# Design review: a nanobody against a BACON domain-containing protein

The surface covered by this binder is a mostly strand-built face of the target, with a short loop at one edge. Greasy side chains (valine, isoleucine, phenylalanine) sit among small polar ones (serine, threonine), so a binder has both hydrophobic patches to cover and hydrogen-bonding groups to satisfy. The target is the BACON domain-containing protein from Chitinophaga cymbidii, and the binder is a nanobody, a single antibody domain that makes contact through three loops, CDR1 to CDR3. Every structure and every outcome below was computed, not measured.

Target sequence: MIFSACSKDKDKPSGGNHKVVFKAVGSAGTSISTVVYVDGGGENVTKTDLSGSTWESGELTFSSSVQAISFGVQATGPNASATMKVQIFVDGVMKKESSGTGTILVPSATYYF

Starting nanobody sequence: QVQLQESGGGLEQAGDSLRLSCAASGLTSSNNNMGWFRQAPGKEREFVAYIAWLVGSTYYTNSVKGRFTISRDNAKNTVYLQMNSLKPEDTAVYYCARAKEGIGYSYNEEDYYWGQGTQVTVSS

Residues are numbered sequentially along each chain, not by an antibody scheme.

In the starting model, binder CDR2 covered the greasy ground: Leu54 lay against target Val36, Ser70, Phe71 and Ser108, while Val55 met Gly72, Val73 and Gln74. Binder Ala52 and Tyr59 reached the target loop at Val106, and Tyr59 also touched Ile104. In CDR3, Gly102 and Gly104 paired backbone to backbone with target Ser99, and Tyr105 packed against Ile104. From CDR1, the Asn33 side chain hydrogen-bonded to the backbone of Val106. This design was the first template.

## V55F/G104Q

Modelled against the template, the candidate V55F/G104Q came out far worse. Val55 in CDR2 had packed on target Gly72, Val73 and Gln74, and Gly104 in CDR3 had paired with the backbone of Ser99. With both substitutions, the model gave no placement that could be trusted, so no new contacts can be read. Both changes add bulk, which may have been more than this close-fitting surface could take. The template was unchanged.

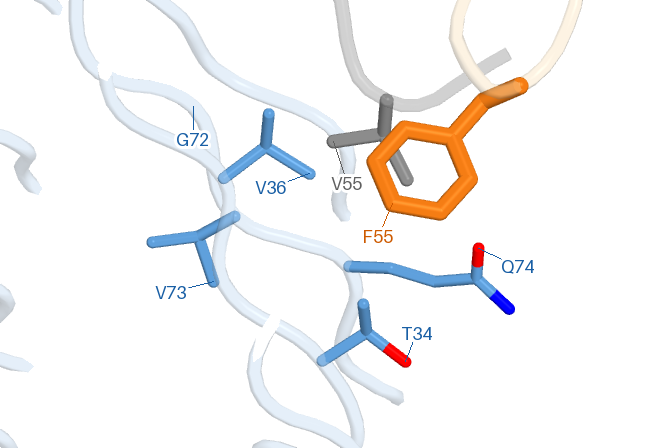
V55F, with the old side chain in gray, the new one in orange and target residues Val36, Gly72, Val73 and Gln74 in blue. These views use one predicted model apiece and draw its polar contacts as dashes; only those that persist from model to model count as bonds in the text.

## V55G/G102Y

On this prediction, V55G/G102Y would make binding much weaker. The first substitution stripped the side chain from CDR2 position 55, leaving nothing to cover target Val73. The second put a large aromatic ring at CDR3 position 102, where glycine had paired with the Ser99 backbone. Confidence in the binding pose was lost again. Either the missing side chain or the added ring could be responsible, and the pair cannot separate them. The template stayed as it was.

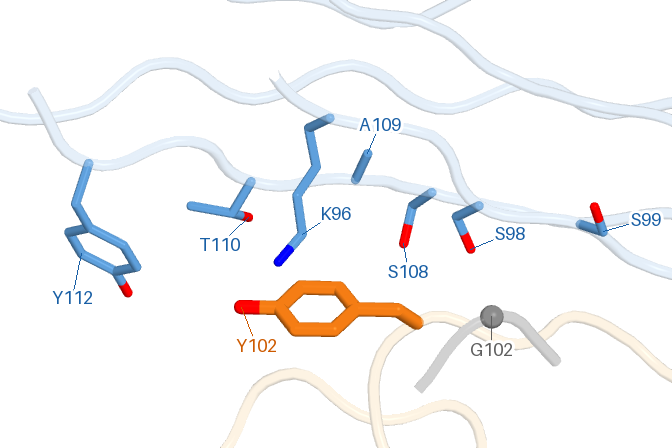
G102Y in CDR3, drawn with target residues Lys96, Ser98, Ser99 and Ser108 among its neighbors.

## N31S/Y105F

The substitutions N31S/Y105F seem, by computation, to help binding. In CDR1, Asn31 had only grazed target Ser108; Ser31 formed a hydrogen bond to Ser108 through its own backbone. In CDR3, Phe105 kept the packing on Ile104 that Tyr105 had made. Binder Val55 also gained contact with Val36. Phenylalanine lacks tyrosine's polar hydroxyl, which plausibly suits a greasy neighbor such as isoleucine, though the gain belongs to the pair. Both substitutions were carried into the new template.

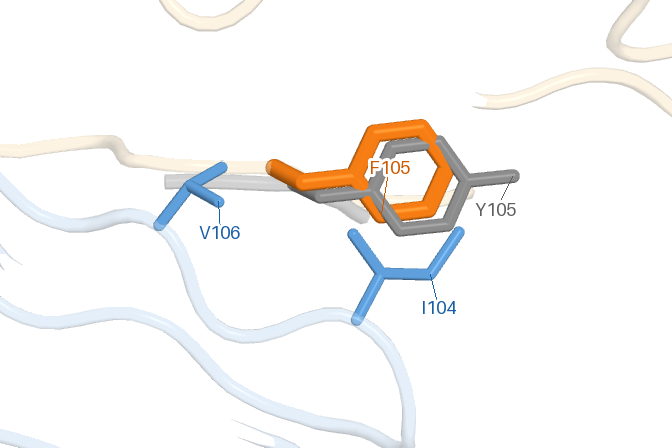
Y105F in CDR3, shown beside target residues Ile104 and Val106.

## G104I

Modelled against the new template, G104I came out far worse. Gly104 now made only light contact with target Ser99, Val106 and Pro107. Isoleucine in its place left the model without a dependable pose. As a lone substitution, this one carries its own result: a likely reading is that the CDR3 backbone ran too near the target here to leave room for a branched side chain. The template kept its glycine.

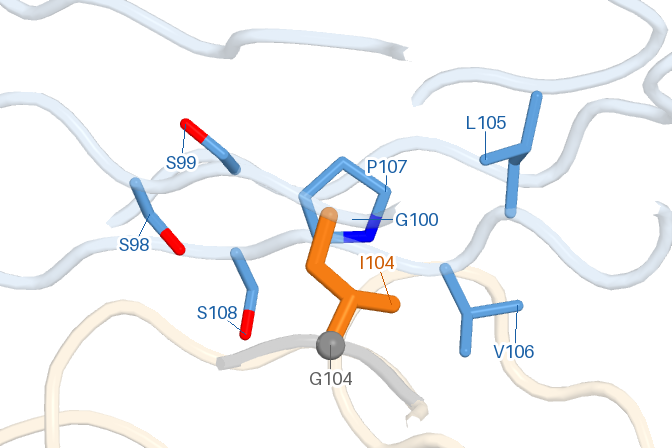
G104I laid onto the earlier design's pose, near target residues Ser99, Val106 and Pro107.

## L54Y/I103K

On this prediction, L54Y/I103K would make binding much weaker. Leu54 in CDR2 had packed on target Val36, Ser70, Phe71 and Gly72, whereas Ile103 in CDR3 only brushed Ser98 and Ser99. No firm pose survived the two changes. Tyrosine is larger than leucine and carries a polar hydroxyl, a doubtful exchange in a greasy patch, but the new lysine charge may have contributed as well. Neither substitution was kept.

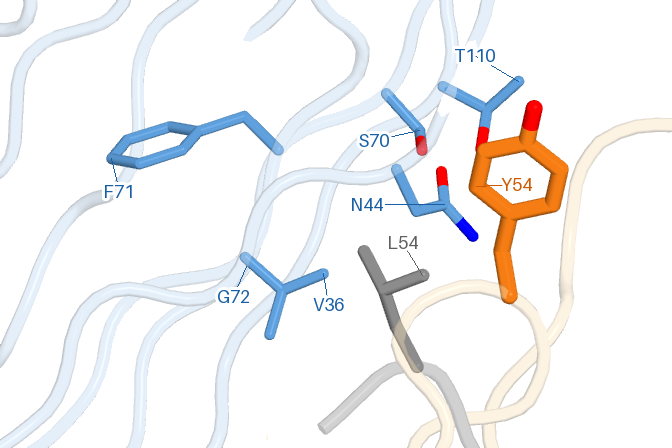
L54Y in CDR2, with target residues Val36, Ser70, Phe71 and Gly72 close by.

## S30R/G104F

The substitutions S30R/G104F seem, in the model, to hurt binding badly. Ser30 in CDR1 had light contact with target Ser70 and Thr110, and Gly104 in CDR3 lay lightly against Ser99, Val106 and Pro107. Once they became arginine and phenylalanine, the interface could not be placed with confidence. Both newcomers are far larger than the residues they replaced, so crowding is the simplest inference, without showing which mattered more. The template was retained.

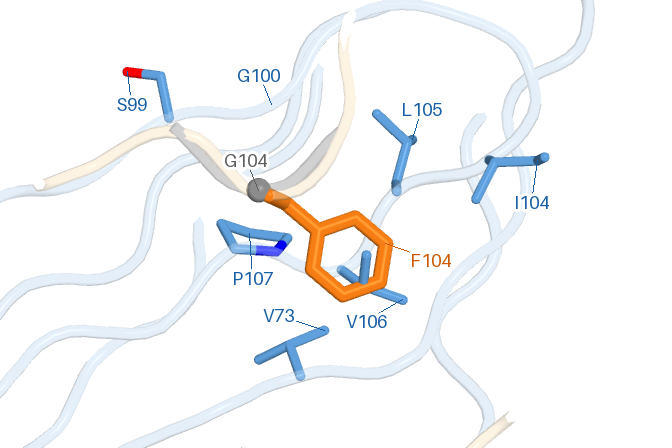
G104F laid onto the earlier design's pose, near target residues Ser99, Val106 and Pro107.

## S29P/G102A

Modelled against the template, S29P/G102A came out worse, though not drastically so. Ser29 in CDR1 had hydrogen-bonded to target Tyr112; Pro29 merely grazed it, as expected of a side chain with no hydrogen-bonding group. In CDR3, Ala102 kept its backbone hydrogen bond to Ser98, but its backbone pairing moved from Ser99 to Ser108. Binder Ser57 also lost its packing on Gln74. The two effects cannot be separated, and neither substitution was carried forward.

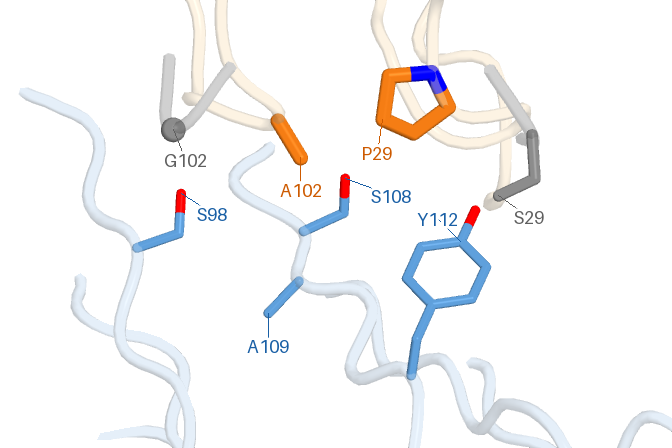
S29P and G102A, with the old binder laid onto the new pose, near target residues Ser98, Ser108 and Tyr112.

## S30N/G102A

On this prediction, S30N/G102A would make binding much weaker. Ala102 again held Ser98 and paired with Ser108 instead of Ser99, this time also packing on Ser108. Asn30 lost the light touch that Ser30 had on target Ser70 and Thr110. Away from the substitutions, the salt bridge between binder Glu101 and target Lys96 disappeared. Losing that pairing of opposite charges may account for part of the large drop. The template remained in place.

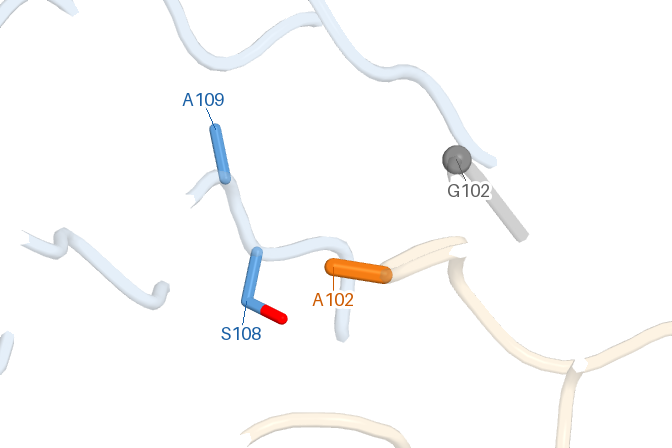
G102A, with the old binder laid onto the new pose, beside target residues Ser108 and Ala109.

## A52L/V55A

The substitutions A52L/V55A seem, on the computed comparison, to hurt binding badly. Both positions lie in CDR2: Ala52 had packed on target Val106, and Val55 on Val36, Gly72, Val73 and Gln74. The candidate enlarged the first and trimmed the second, and the model no longer settled on a reliable pose. The size changes probably upset a snug fit, at one position or both. The template kept Ala52 and Val55.

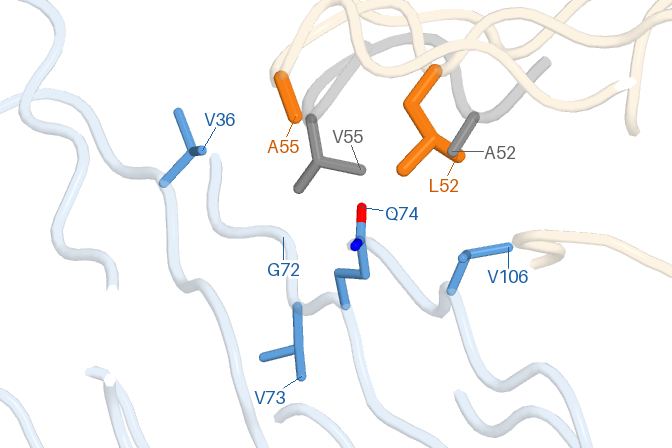
A52L and V55A in CDR2, with target residues Val36, Val73, Gln74 and Val106.

## S57A

Modelled against the template, S57A came out better. Ser57 in CDR2 had packed on target Gln74, and Ala57 did the same. The serine hydroxyl had no hydrogen bond to the target in the model, so removing it sacrificed none. That explains why the substitution was tolerated, but the contacts do not show where the improvement came from. Because it was made alone, S57A takes the credit, and it joined the template.

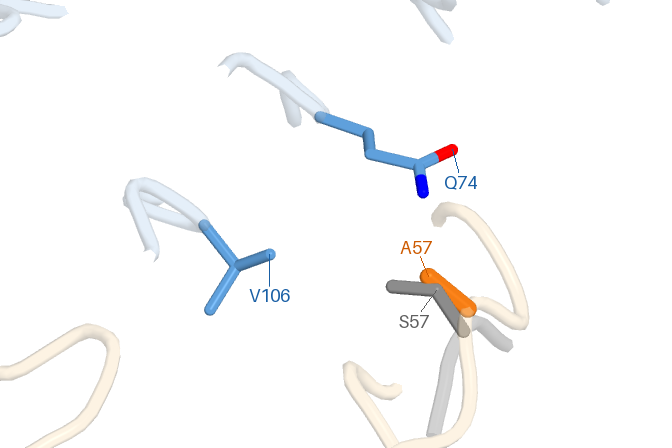
S57A in CDR2, shown with target residues Gln74 and Val106.

## I103D/G104Y

On this prediction, I103D/G104Y would make binding much weaker. These neighbors in CDR3 had made only light contacts, Ile103 with target Ser98 and Gly104 with Val106 and Pro107. The candidate introduced a negative charge and a bulky ring side by side, and the pose became unreliable. The ring's size is a plausible cause, but the charge cannot be excluded. Ile103 and Gly104 stayed in the template.

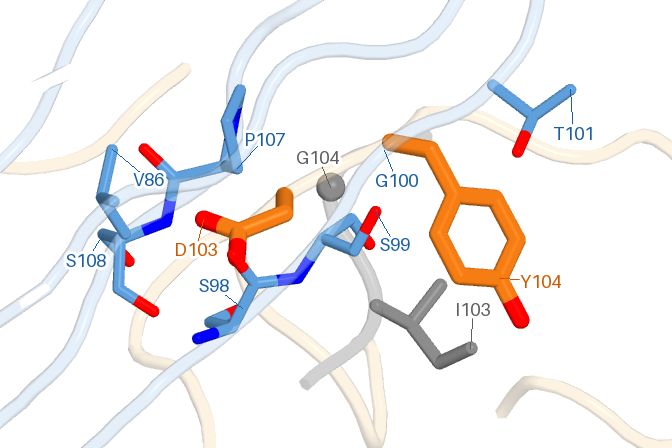
I103D and G104Y laid onto the earlier design's pose, near target residues Ser98, Ser99, Pro107 and Ser108.

## T28I/M34S

The substitutions T28I/M34S seem, by prediction, to help binding. Thr28 in CDR1 had barely reached target Tyr112, and Ile28 made no lasting contact. Position 34, also in CDR1, did not touch the target before or after. Elsewhere, binder Ser31 gained packing on Ala109 while Val55 lost its contact with Gln74. These small shifts do not explain the gain, and the pair does not show which substitution mattered. Both were carried into the template.

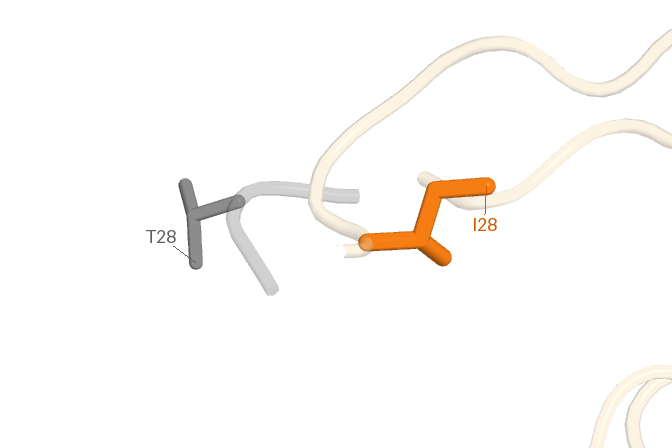
T28I, with the old binder laid onto the new pose; no target residue lies close enough to be drawn.

## S29T/Y59L

Modelled against the template, S29T/Y59L came out far worse. Thr29 in CDR1 actually improved on serine's light touch by packing on target Thr110 and Tyr112, and neighboring Ser30 gained a hydrogen bond to Ser70. In CDR2, however, Leu59 kept Ile104 but lost Val106, and binder Phe105 lost Ile104. Leucine is smaller than tyrosine and has no ring, so it probably covered less of the greasy loop. Neither substitution was retained.

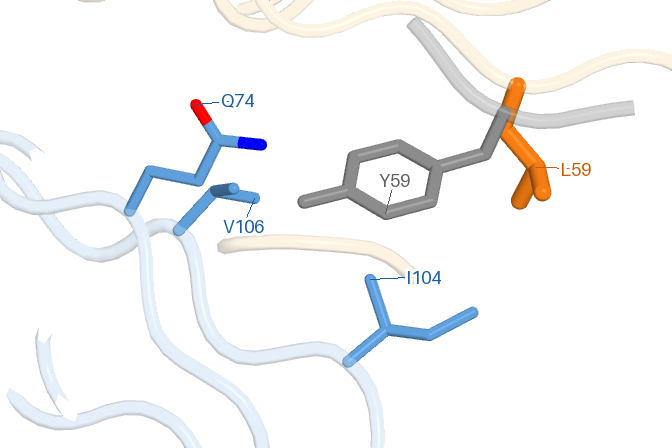
Y59L in CDR2, with target residues Gln74, Ile104 and Val106.

## S29N/I103L

On this prediction, S29N/I103L would make binding stronger. Asn29 in CDR1 packed on target Thr110 and hydrogen-bonded to Tyr112, where Ser29 had only grazed both. Leu103 in CDR3 made light contact with Ser99 and Val106. Ser30 gained a hydrogen bond to Ser70, the Ser31 side chain gained one to the backbone of Ala109, and Gly102 paired with the Ser108 backbone. Asparagine's longer polar side chain plausibly suits the tyrosine, but credit stays with the pair. Both substitutions entered the template.

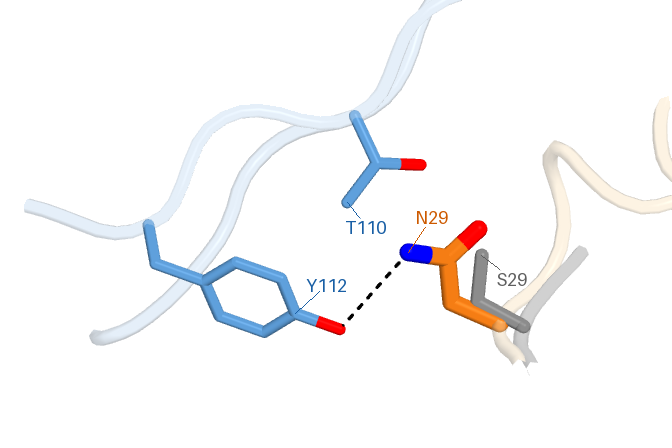
S29N in CDR1, beside target residues Thr110 and Tyr112.

## S31G/G102L

The substitutions S31G/G102L seem, in the computed comparison, to hurt binding badly. In the template, Ser31 packed on target Ser108 and Ala109, and its side chain hydrogen-bonded to Thr110 and to the backbones of Ala109 and Thr110. Gly102 paired with the Ser108 backbone. The candidate yielded no trustworthy pose. Glycine has no side chain with which to make those CDR1 bonds, a likely cost, although the bulk of Leu102 may have done harm too. The template was unchanged.

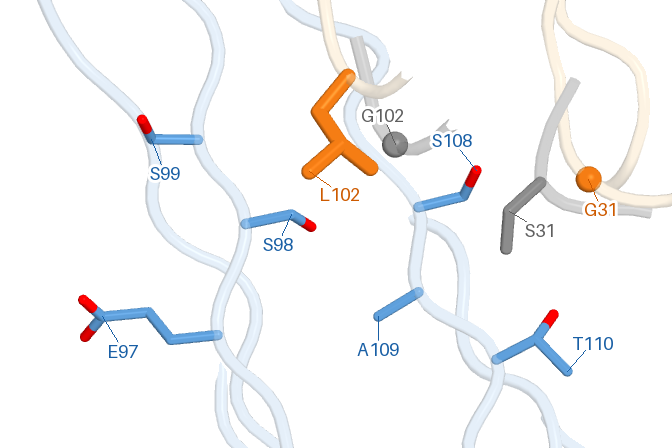
S31G and G102L, near target residues Ser98, Ser108, Ala109 and Thr110.

## Y59L/G104D

Modelled against the template, Y59L/G104D came out far worse. Asp104 in CDR3 gained contacts: it packed on target Gly100, Leu105 and Val106, and its side chain hydrogen-bonded to the Val106 backbone. Val55 regained Gln74. Against this, Leu59 lost Val106, Phe105 lost Ile104, and Gly102 lost its pairing with Ser108. The new polar contacts apparently did not make up for the weakened greasy packing. Tyr59 and Gly104 were kept.

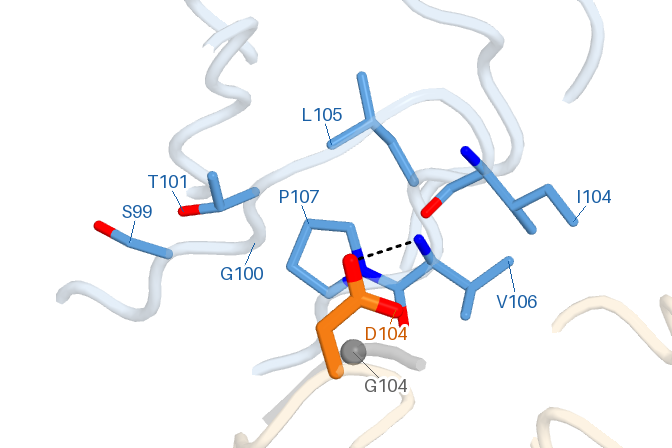
G104D in CDR3, with target residues Gly100, Leu105, Val106 and Pro107.

## L54W

On this prediction, L54W would make binding much weaker. Leu54 in CDR2 packed on target Val36, Ser70 and Phe71. Tryptophan is also hydrophobic, yet the model could not place the candidate with confidence. Since nothing else changed, the result belongs to this substitution, and the likeliest reason is size: the patch seems to fit leucine but not a much larger ring system. The template stood.

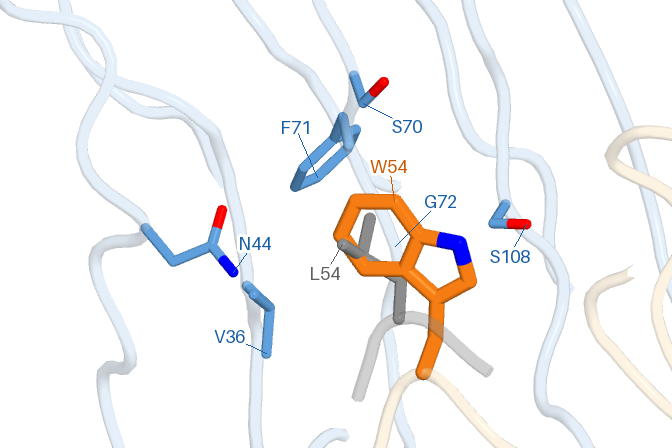
L54W in CDR2, with target residues Val36, Ser70, Phe71 and Ser108.

## The design that emerged

The best design was the template formed by S29N/I103L. It carried T28I, S29N, N31S, M34S, S57A, I103L and Y105F, and was predicted to bind far better than the starting nanobody, with a confidently modelled interface.

Final nanobody sequence: QVQLQESGGGLEQAGDSLRLSCAASGLINSSNNSGWFRQAPGKEREFVAYIAWLVGATYYTNSVKGRFTISRDNAKNTVYLQMNSLKPEDTAVYYCARAKEGLGFSYNEEDYYWGQGTQVTVSS

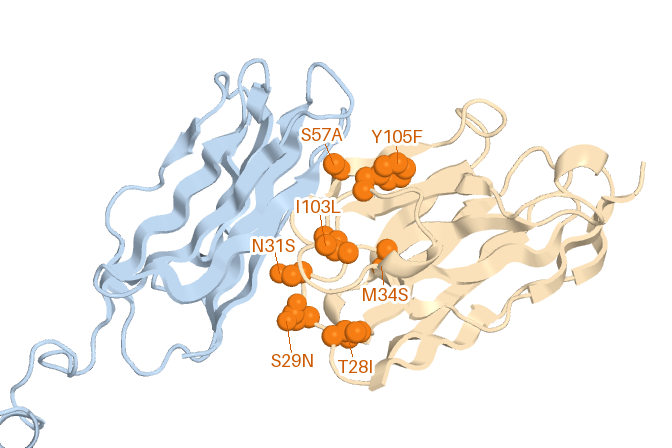
The whole final complex, target in pale blue and binder in pale orange, with side chains that differ from the start as orange spheres.

## What this target wants from a binder

The predictions favor a binder whose CDR2 fills the greasy patches with side chains of moderate size. Leucine at position 54 suits target Val36, Ser70 and Phe71; tryptophan alone was predicted to be far worse, and tyrosine fared no better in a pair. Valine at 55 is the safest choice, since phenylalanine, glycine and alanine all accompanied large predicted losses, though never alone. Alanine at 57 is favored over serine on direct evidence. Tyrosine at 59 should stay to cover Ile104 and Val106: leucine failed with two different partners.

CDR1 should offer small or medium polar side chains to Ser70, Ala109, Thr110 and Tyr112. Asn29, Ser30 and Ser31 do so in the final model, while proline at 29 and glycine at 31 give up hydrogen-bonding groups. Asn33 held the Val106 backbone from the start and was never varied.

In CDR3, glycine at 104 is the clearest requirement. Every replacement was predicted to be far worse, including isoleucine on its own. Glycine at 102 is also favored, with more doubt, because each alternative came with a second substitution. Its pairing partner matters less clearly: contact with Ser108 appeared in both weaker candidates and the best one. Phe105 is a good match for Ile104, and Glu101 for the charge of Lys96. At 103, leucine is favored over lysine or aspartate, though only paired evidence supports this.

What to avoid, then, is bulk at 54 and 104, loss of the ring at 59, and new contacts bought at the expense of the greasy packing around Ile104 and Val106.